The target is an IS256 family transposase from Mycoplasma aquilae.

Target sequence: MKSLDKEGWKKSTKSYTLDATHLSVKRDGSYQKEAVHIALGISAEGYKEILAFEIYPNESANNYGDILEDIKNRGVEKVDIFITDGLAGIKDVIHRHFPEAYYQRCWVHIQRNIHSKVKRAHITEITQDIKLIYNQTDEDMAIKKFNEFLNKWKNIYPSIVRNLLSIGDDLFSFYAFPYEIRKSLYTTNLIEAFNSYIKKQLKGKKQFSTVNSAEKILITIIDSYNAKNSSRRHMGFKNI

Starting minibinder sequence: GMSRSEIFERLIEINEEVKEMSEKELDELYEELKELLEEAEDEGDEELQDFIQKAIFVVAEKLAGENDEIILFQIFILVQ

Computed backbone of the complex, before any changes:
């Protein structure tokens, strides 16, 4: 991480959200879409910051491993919870680098996948049923609503039910945290909003002639984003 | 049928209109988006699939009685 390499990174960060977006970059003589891997952190005080990025030819859990190692080398010792969309292998990579961190699957990505597979006649009902799972006051009630959901839908959408069961406890990790911050912990909305900010700042630039030129522009965009957010606390943290 | 650029232009129109759509209009839009998703899947266009899934999510949220403006913003930045 080039221009994001700042002294004084906090030893303890409340949460990290990991995600990737894509840019067209010339590498070894040809253009291809490459993955910008991004780590967005939220401090215990509620300030958000893009902490690391790196461009690789593809998105992979091993690439996030390199980013997490760099973050540790900069002085981060503890992360309370990680939120991801479930990229294959990413939970194991996170566990190897931060074995005490909670791991949360993003409910927004889960809902998008469910909605793409569900008939129109069921959309309203299944959407409301899903929201009951993550909008409870405590985990025990959430698990009760989850079991009701599974039983209700298992014969109609068995593949959806099997997928949710395979995710398991990673659906509920955010319930270990104060109510006021839970929404920021079960979604990747903040990093997706940042990905949208990147694309807006690029203003239709479709290709970069080198990886280095893409990195320089991203550093500028990230520095501007971080500067705007240094004096503004994320909602929910105001009440902590 | 529609080209990639035509689909993105349609997604822009949807974002501008979706807040004011009736339930009947949302029903028709839902079916339209599902058809576009099948076309994107047949072409192997993973980026377009992702945006169409985001649009379907917005429609599903509206049909379920929710208005999350953060979700609406995420549809539109990639059309530039």
């Amino acid at each position: 991480m080039k221009s994001l390499d700042k002294e004084g990174w906090k030893k303890s960060t409340k949460s990290y959200t990991l995600d990737a977006t894509h840019l067209s970059v010339k590498r070894d003589g040809s253009y291809q879409k490459e993955a910008v891997h991004i780590a967005l952190g939220i401090s215990a005080e509620g300030y958000k910051e893009i902490l690391a990025f790196e461009i690789y030819p593809n998105e992979s859990a091993n690439n996030y491993g390199d980013i997490l190692e760099d973050i540790k080398n900069r002085g981060v010792e503890k992360v309370d919870i990680f939120i991801t969309d479930g990229l294959a292998g990413i939970k194991d990579v996170i566990h190897r680098h931060f074995p005490e961190a909670y791991y949360q699957r993003c409910w927004v990505h889960i809902q998008r996948n469910i909605h793409s597979k569900v008939k129109r006649a069921h959309i309203t009902e299944i959407t409301q049923d899903i929201k009951l799972i993550y909008n409870q006051t405590d985990e025990d009630m959430a698990i009760k609503k989850f079991n009701e959901f599974l039983n209700k839908w298992k014969n109609i959408y068995p593949s959806i039910v099997r997928n949710l069961l395979s995710i398991g406890d990673d659906l509920f990790s955010f319930y270990a945290f104060p109510y006021e911050i839970r929404k920021s912990l079960y979604t990747t909305n903040l990093i997706e909003a940042f990905n949208s900010y990147i694309k807006k700042q690029l203003k239709g630039k479709k290709q970069f002639s080198t990886v280095n030129s893409a990195e320089k522009i991203l550093i500028t965009i990230i520095d501007s984003y971080n500067a705007k957010n240094s004096s503004r606390r994320h909602m929910g943290f105001k009440n902590i | 049928g529609m080209s990639r650029s035509e689909i993105f232009e349609r997604l822009i129109e949807i974002n501008e209109e979706v807040k004011e759509m009736s339930e009947k209009e949302l029903d028709e839009l839902y079916e339209e988006l599902k058809e576009l998703l099948e076309e994107a899947e047949d072409e192997g266009d993973e980026e377009l699939q992702d945006f169409i899934q985001k649009a379907i999510f917005v429609v599903a949220e509206k049909l379920a009685g929710e208005n999350d403006e953060i979700i609406l913003f995420q549809i539109f930045i990639l059309v530039q």

All structures and outcomes here come from model predictions, and none has been measured in an experiment.

## Candidate 1: Q53E and Q74S

Let's talk about Q53E and Q74S. Gln53, in the binder's third helix, rests against the target's Ser116, while Gln74, in a binder loop, grazes the target's Ala193 and Ser196. The pair leaves predicted binding about the same, so the starting design remains the incumbent, the best design so far.

Glu53 keeps the Ser116 contact and Ser74 still brushes Ser196, though the binder's Leu63 loses a backbone hydrogen bond to the target's Thr124. Neither glutamine's amide seems essential.

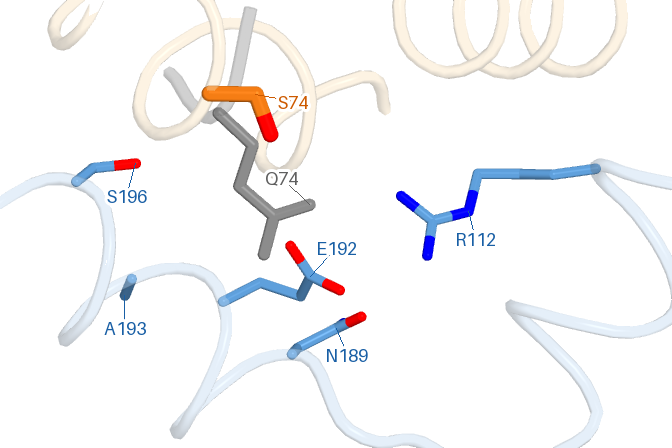
Q74S near target residues Glu192, Ala193 and Ser196, with the old side chain in gray, the new one in orange and the target's residues in blue. In every panel, a dashed line is a polar contact in that particular model; the discussion ignores those that don't recur across predictions.

## Candidate 2: K34V

Lys34, in the binder's second helix, lies against the target's Ser116 and hydrogen-bonds to the backbone of Ser116 and Val118. Bottom line on K34V: poorer predicted binding, and the incumbent stays.

The model cannot place this variant with confidence. Ser116 and Val118 lie where a target helix gives way to a loop, a place where exposed carbonyls often welcome a lysine's amino group. Valine offers no such donor, which probably explains the loss.

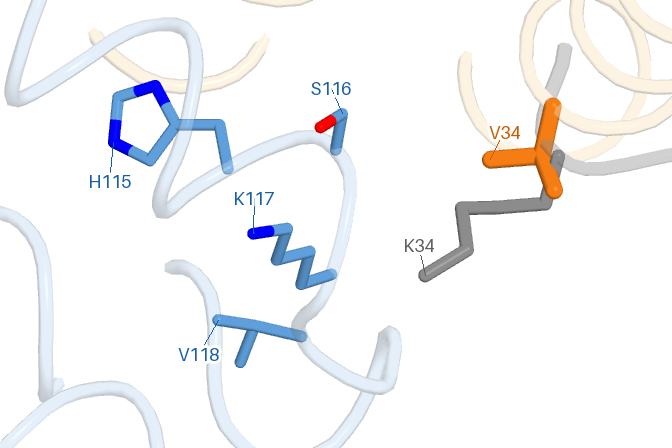
K34V beside target residues His115, Ser116, Lys117 and Val118.

## Candidate 3: K54Y and L63G

Both swaps fall in the binder's third helix. Lys54 leans on the target's Arg112 despite their shared positive charge, and Leu63 touches the target's Arg120 and makes a backbone hydrogen bond to Thr124. The interaction made by this variant is predicted to lose strength against the incumbent, and both swaps are dropped.

No reliable pose emerges. Glycine removes a nonpolar contact and tends to weaken helices, while tyrosine may be too bulky beside Arg112. Either could be responsible.

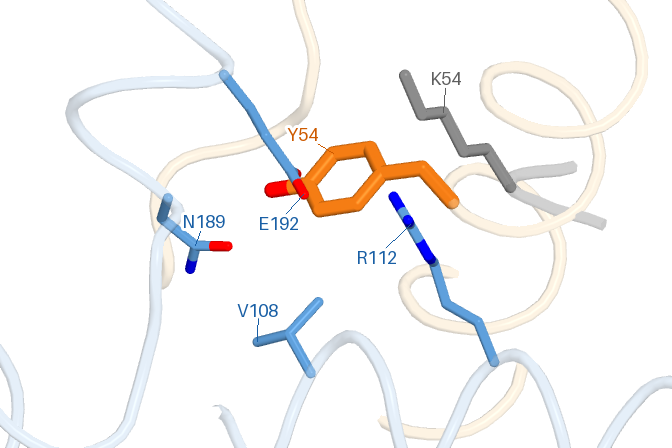
K54Y near target residues Val108, Arg112, Asn189 and Glu192.

## Candidate 4: A60Y and L63A

In the binder's third helix, Ala60 nestles against the target's His115 and Ile123, and Leu63 meets the target's Arg120 and Thr124. The predicted effect of A60Y with L63A on binding is negative, so the incumbent holds.

The variant's placement is uncertain. Tyrosine may crowd a space that fits a methyl group, and alanine may be too short to reach Arg120, but the pairing leaves the blame unassigned.

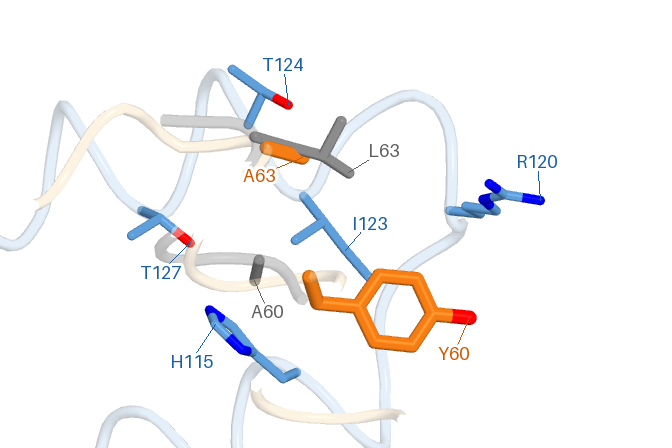
A60Y and L63A with target residues His115, Arg120, Ile123, Thr124 and Thr127.

## Candidate 5: F57H

Phe57, in the binder's third helix, spreads across the target's Val108, Gln111, Arg112 and His115. In the presence of F57H, modelled binding appears enhanced, and this candidate becomes the incumbent.

His57 gives up Val108, keeps Gln111 and Arg112, and forms a hydrogen bond to His115. This patch is mostly polar, so a ring that can both lie flat and hydrogen-bond plausibly suits it better than a purely nonpolar one.

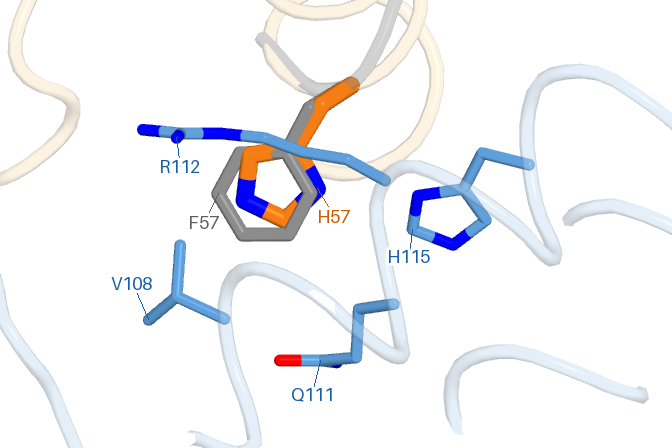
F57H among target residues Val108, Gln111, Arg112 and His115.

## Candidate 6: K34M

Let's talk about K34M. In the incumbent, the binder's Lys34 touches the target's Ser116 and donates a hydrogen bond to the Val118 backbone. The swap hurts predicted binding badly and is discarded.

The model finds no dependable arrangement. Methionine has roughly lysine's reach without its charged tip. Together with the valine result, this suggests that the amino group is what matters here.

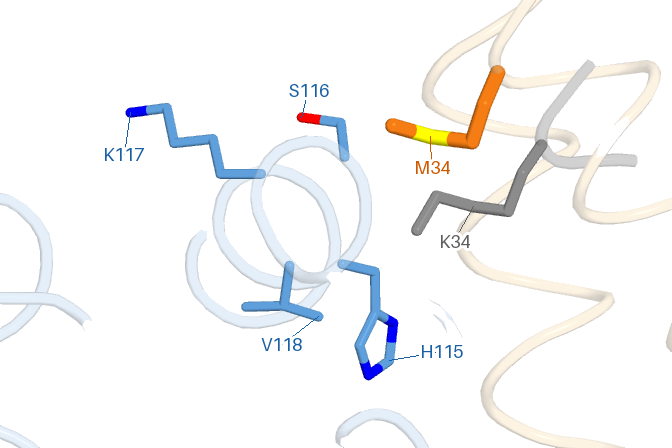
K34M beside target residues His115, Ser116, Lys117 and Val118.

## Candidate 7: A60I

The binder's Ala60 presents its methyl group to the target's His115 and Ile123. Bottom line on A60I: much poorer predicted binding, leaving the incumbent in place.

There is no trustworthy pose to inspect. Isoleucine is nonpolar like alanine, so size and branching are the likely trouble. This time the swap comes alone, tying the loss to position 60.

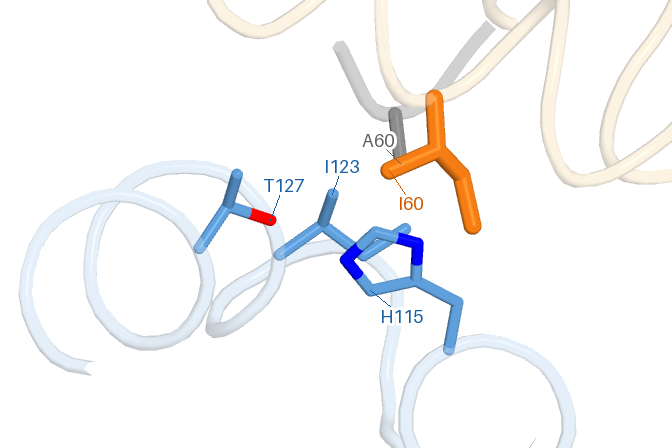
A60I facing target residues His115, Ile123 and Thr127.

## Candidate 8: E61Q and Q74Y

Glu61, in the binder's third helix, hydrogen-bonds to the target's Gln111 and forms a salt bridge with Lys131. The binder's Gln74 only skims the target's Ser196. The interaction made by this variant is expected to keep about the strength of the incumbent, and neither swap is adopted.

Gln61 makes just glancing contact with the target's Gln111 and Thr127, while Tyr74 settles against the target's Lys200. Either Glu61's polar bonds are worth little or the tyrosine offsets their loss.

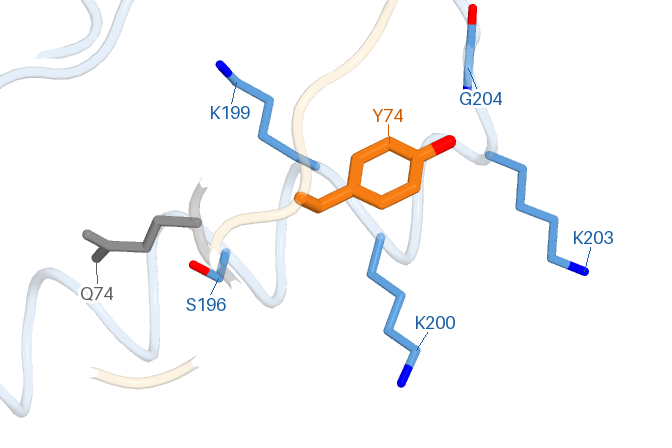
Q74Y near target residues Ser196, Lys199 and Lys200, with the old binder laid onto the new pose.

## Candidate 9: A60W

This swap puts the largest side chain in place of the binder's Ala60, which touches the target's His115 and Ile123. The computed effect of A60W on binding is strongly negative, and the incumbent is unchanged.

The model cannot settle on a pose. Losses with branched and aromatic residues alike suggest that the helix lies too close to the target here to admit a larger group.

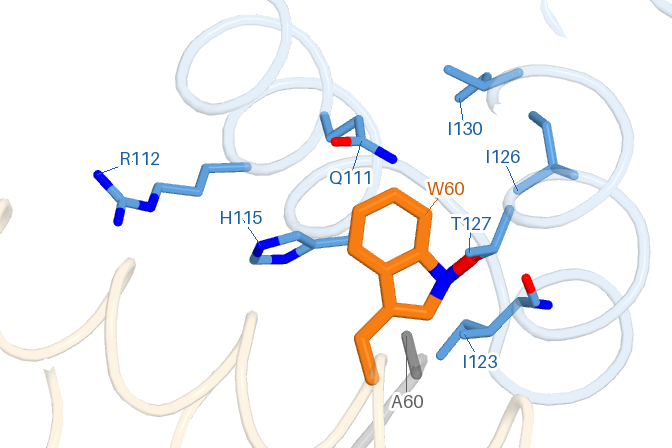
A60W among target residues including His115, Ile123 and Thr127.

## Candidate 10: L37K and E61D

Leu37, in the binder's second helix, lightly contacts the target's Ser116, and the binder's Glu61 bonds to the target's Gln111 and Lys131. In the presence of L37K and E61D, predicted binding appears greatly diminished, so neither is kept.

With no credible pose, the cause is open. Aspartate has less reach than glutamate and favors helices less, while Lys37 brings positive charge toward an already basic surface and might disturb the binder's own packing.

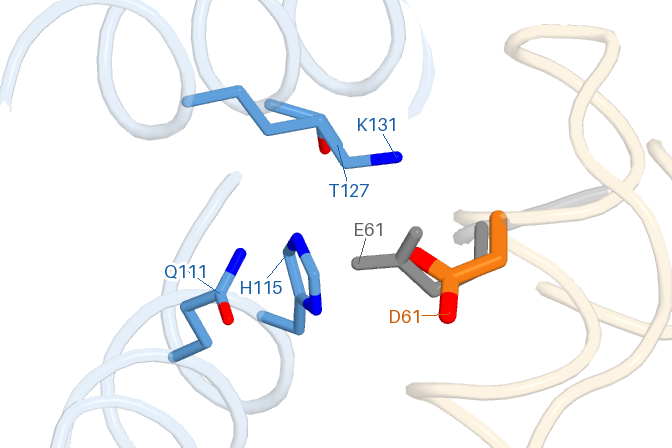
E61D with target residues Gln111, His115, Thr127 and Lys131, the variant laid onto the earlier design's pose.

## Candidate 11: K54M and I77Q

Let's talk about K54M and I77Q. The binder's Lys54 still sits against the like-charged target residue Arg112, while Ile77, in the binder's loop, has no lasting target contact. The pair helps predicted binding, and both swaps enter the incumbent.

Met54 keeps the Arg112 contact without the repulsion, and Gln77 brushes the target's Ser196 and Lys199. A flexible, neutral chain plausibly suits position 54, and may fit more easily than the earlier tyrosine. Still, the gain belongs to the pair, since neither swap is tested alone.

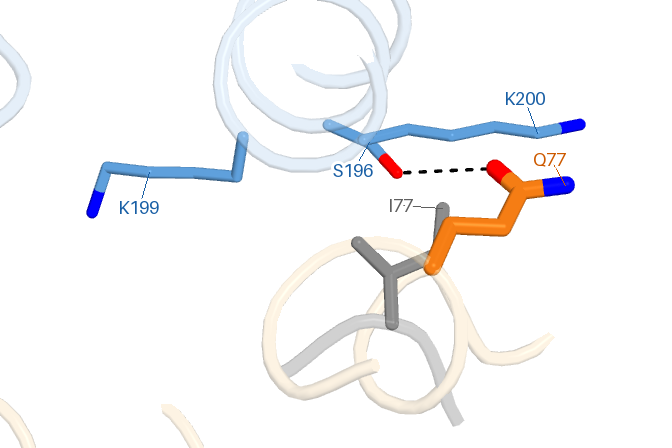
I77Q near target residues Ser196, Lys199 and Lys200.

## Candidate 12: E61M

The binder's Glu61 holds its hydrogen bond to the target's Gln111 and its salt bridge to Lys131. Bottom line on E61M: improved predicted binding, making this the new incumbent.

Met61 lies against the target's His115 and Thr127, and the binder's Glu66 takes over the salt bridge with Lys131. The likely benefit is added nonpolar contact while Lys131 keeps a partner. The earlier glutamine variant made only light contact here, so removing the charge is probably not the whole story.

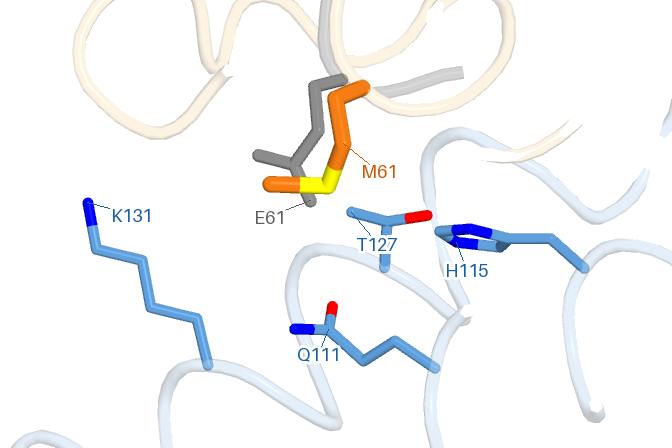
E61M among target residues Gln111, His115, Thr127 and Lys131.

## Candidate 13: D27L

Asp27, in the binder's second helix, forms a salt bridge with the target's Arg120. The interaction made by the D27L variant is predicted to roughly match the incumbent's strength, so Asp27 stays.

The pose shifts, with Leu27 lying against Arg120 and making a backbone hydrogen bond to it. The binder's Glu23 and Leu63 lose Arg120 as Glu31 gains it, and its Met61 moves from the target's Thr127 to Lys131. The binder's Asp68 also pairs with the target's Lys183. These gains and losses seem to cancel.

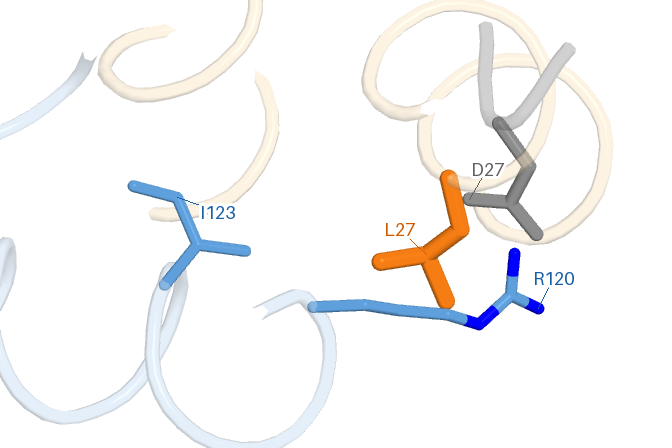
D27L beside target residues Arg120 and Ile123.

## Candidate 14: M61L

The binder's Met61 spans the target's His115 and Thr127. The expected effect of M61L on binding is neutral, and the incumbent keeps methionine.

Leu61 touches His115 only. In the binder's loop, Gln77 settles onto the target's Ser196 while Ile71 leaves the target's Asn189. Nonpolar contact with His115, which methionine and leucine share, may be what counts most at position 61.

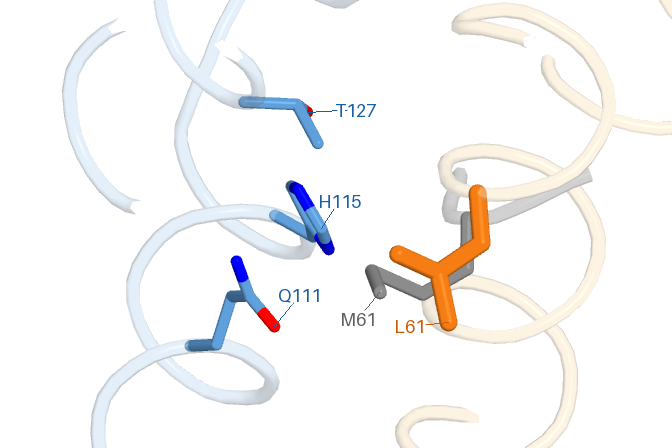
M61L with target residues Gln111, His115 and Thr127.

## Candidate 15: R4Q

Arg4, in the binder's first helix, sits near the target's Lys33, another positive charge. In the presence of R4Q, modelled binding appears sharply diminished, and the swap is rejected.

Gln4 touches the target's His22 and the pose moves. The binder's Glu6, Phe73 and Gln74 gain contacts with the target's Lys206, Glu192 and Val108, respectively, while its Met54, Glu66 and Ile71 lose their packing against Arg112, Lys131 and Asn189. Arg4's own contacts do not explain the result. It may help hold the binder's shape or orientation.

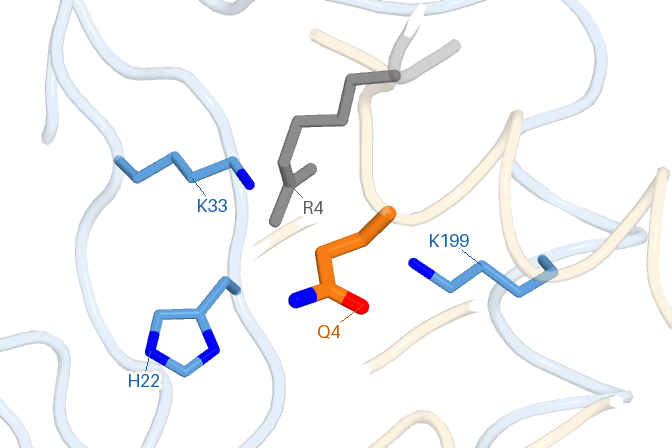
R4Q near target residues His22, Lys33 and Lys199, with the old binder laid onto the new pose.

## Candidate 16: Y30F and L63I

Let's talk about Y30F and L63I. The binder's Tyr30, in the second helix, and Leu63, in the third, both rest on the target's Arg120 and Ile123. Tyr30 also hydrogen-bonds to the target backbone at His115 and Val118, and Leu63's backbone bonds to the target's Thr124. Together the swaps help predicted binding, and both join the incumbent.

Phe30 and Ile63 keep the packing against Arg120 and Ile123, but those hydrogen bonds disappear, as does the salt bridge from the binder's Glu23 to Arg120. The contacts alone therefore do not explain the gain. A snugger nonpolar fit is possible, though neither swap can be credited separately.

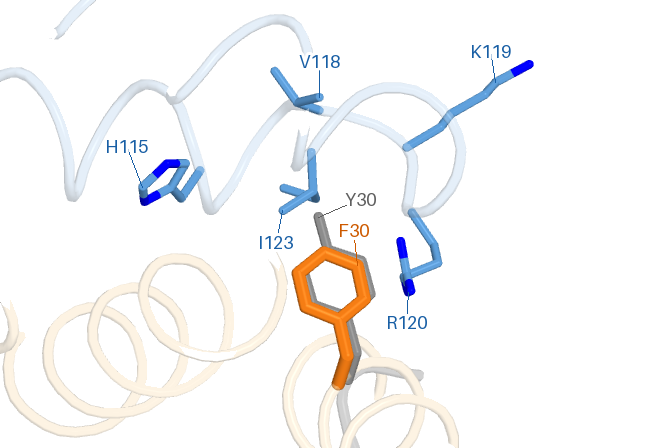
Y30F with target residues His115, Val118, Arg120 and Ile123.

## Candidate 17: A60N and F73S

The binder's Ala60 remains against the target's His115 and Ile123, while Phe73, in the binder's loop, makes no consistent target contact. Bottom line on A60N with F73S: far poorer predicted binding, so the incumbent stands.

The model cannot position this variant reliably. Asparagine is larger and more polar than alanine, and the earlier losses at position 60 make it the likelier cause, although Ser73 may contribute.

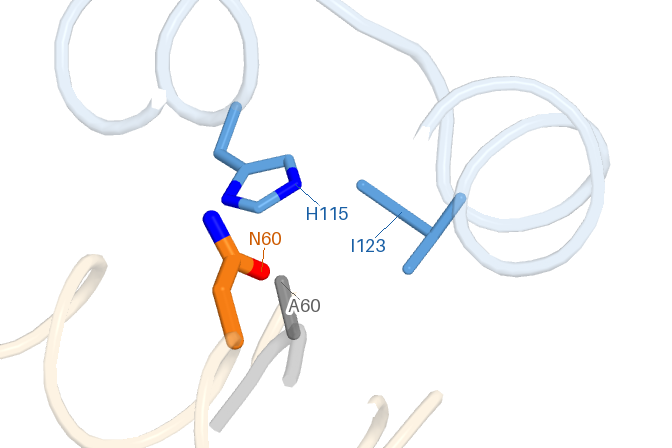
A60N facing target residues His115 and Ile123, the variant laid onto the earlier design's pose.

## Candidate 18: F73Y

This swap adds a hydroxyl to the binder's Phe73, which has no stable partner on the target. The interaction made by the F73Y variant is predicted to stay about as strong as the incumbent's, and the swap is not taken up.

Tyr73 reaches the target's Glu192, while the binder's Met61 loses touch with the target's Thr127. The new loop contact seems to bring little net benefit.

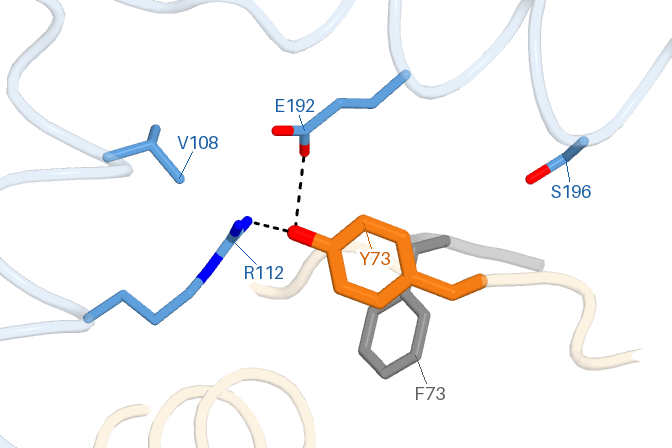
F73Y near target residues Val108, Arg112, Glu192 and Ser196.

## The resulting design

The best design overall is candidate 16, carrying Y30F, K54M, F57H, E61M, L63I and I77Q. Its modelled interface is confident, and its predicted binding is far better than the starting design's.

Final sequence: GMSRSEIFERLIEINEEVKEMSEKELDELFEELKELLEEAEDEGDEELQDFIQMAIHVVAMKIAGENDEIILFQIFQLVQ

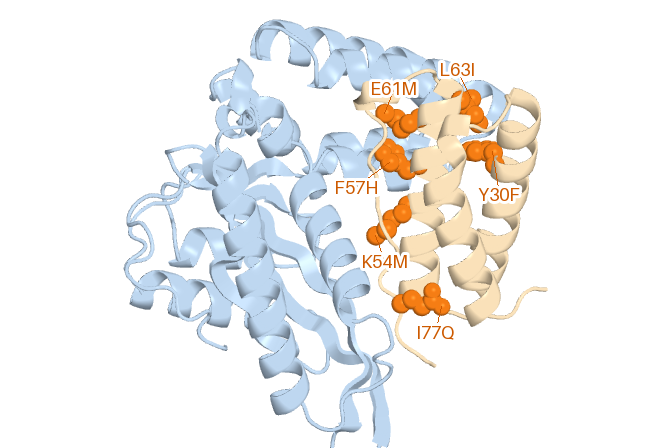
The whole final complex, with the target in pale blue, the binder in pale orange and the side chains that differ from the start as orange spheres.

## What this target wants

The predictions favor a binder whose second and third helices cover the target from Gln111 to Lys131. The clearest preferences are binder Lys34, with its amino group against the target backbone at Ser116 and Val118, and a tiny Ala60 against His115 and Ile123. Nearby, they favor histidine at binder position 57 to hydrogen-bond with His115, and methionine or leucine at 61 to pack against it.

On evidence from paired swaps, the predictions also favor a neutral, flexible Met54 beside the target's Arg112, and nonpolar Phe30 and Ile63 over Arg120 and Ile123. The binder's Asp27, Glu47, Glu66 and Glu69 pair with the target's Arg120, Lys33, Lys131 and Lys183, respectively, though the Asp27 bridge appears replaceable. The binder's loop adds contacts, including Phe76 against the target's His22, Ile198 and Leu202, and seems tolerant at position 74.

The models argue against enlarging binder position 60, removing the amino group at 34 and, less directly, shrinking 63. They also favor keeping Arg4, even though its positive charge sits near the target's Lys33.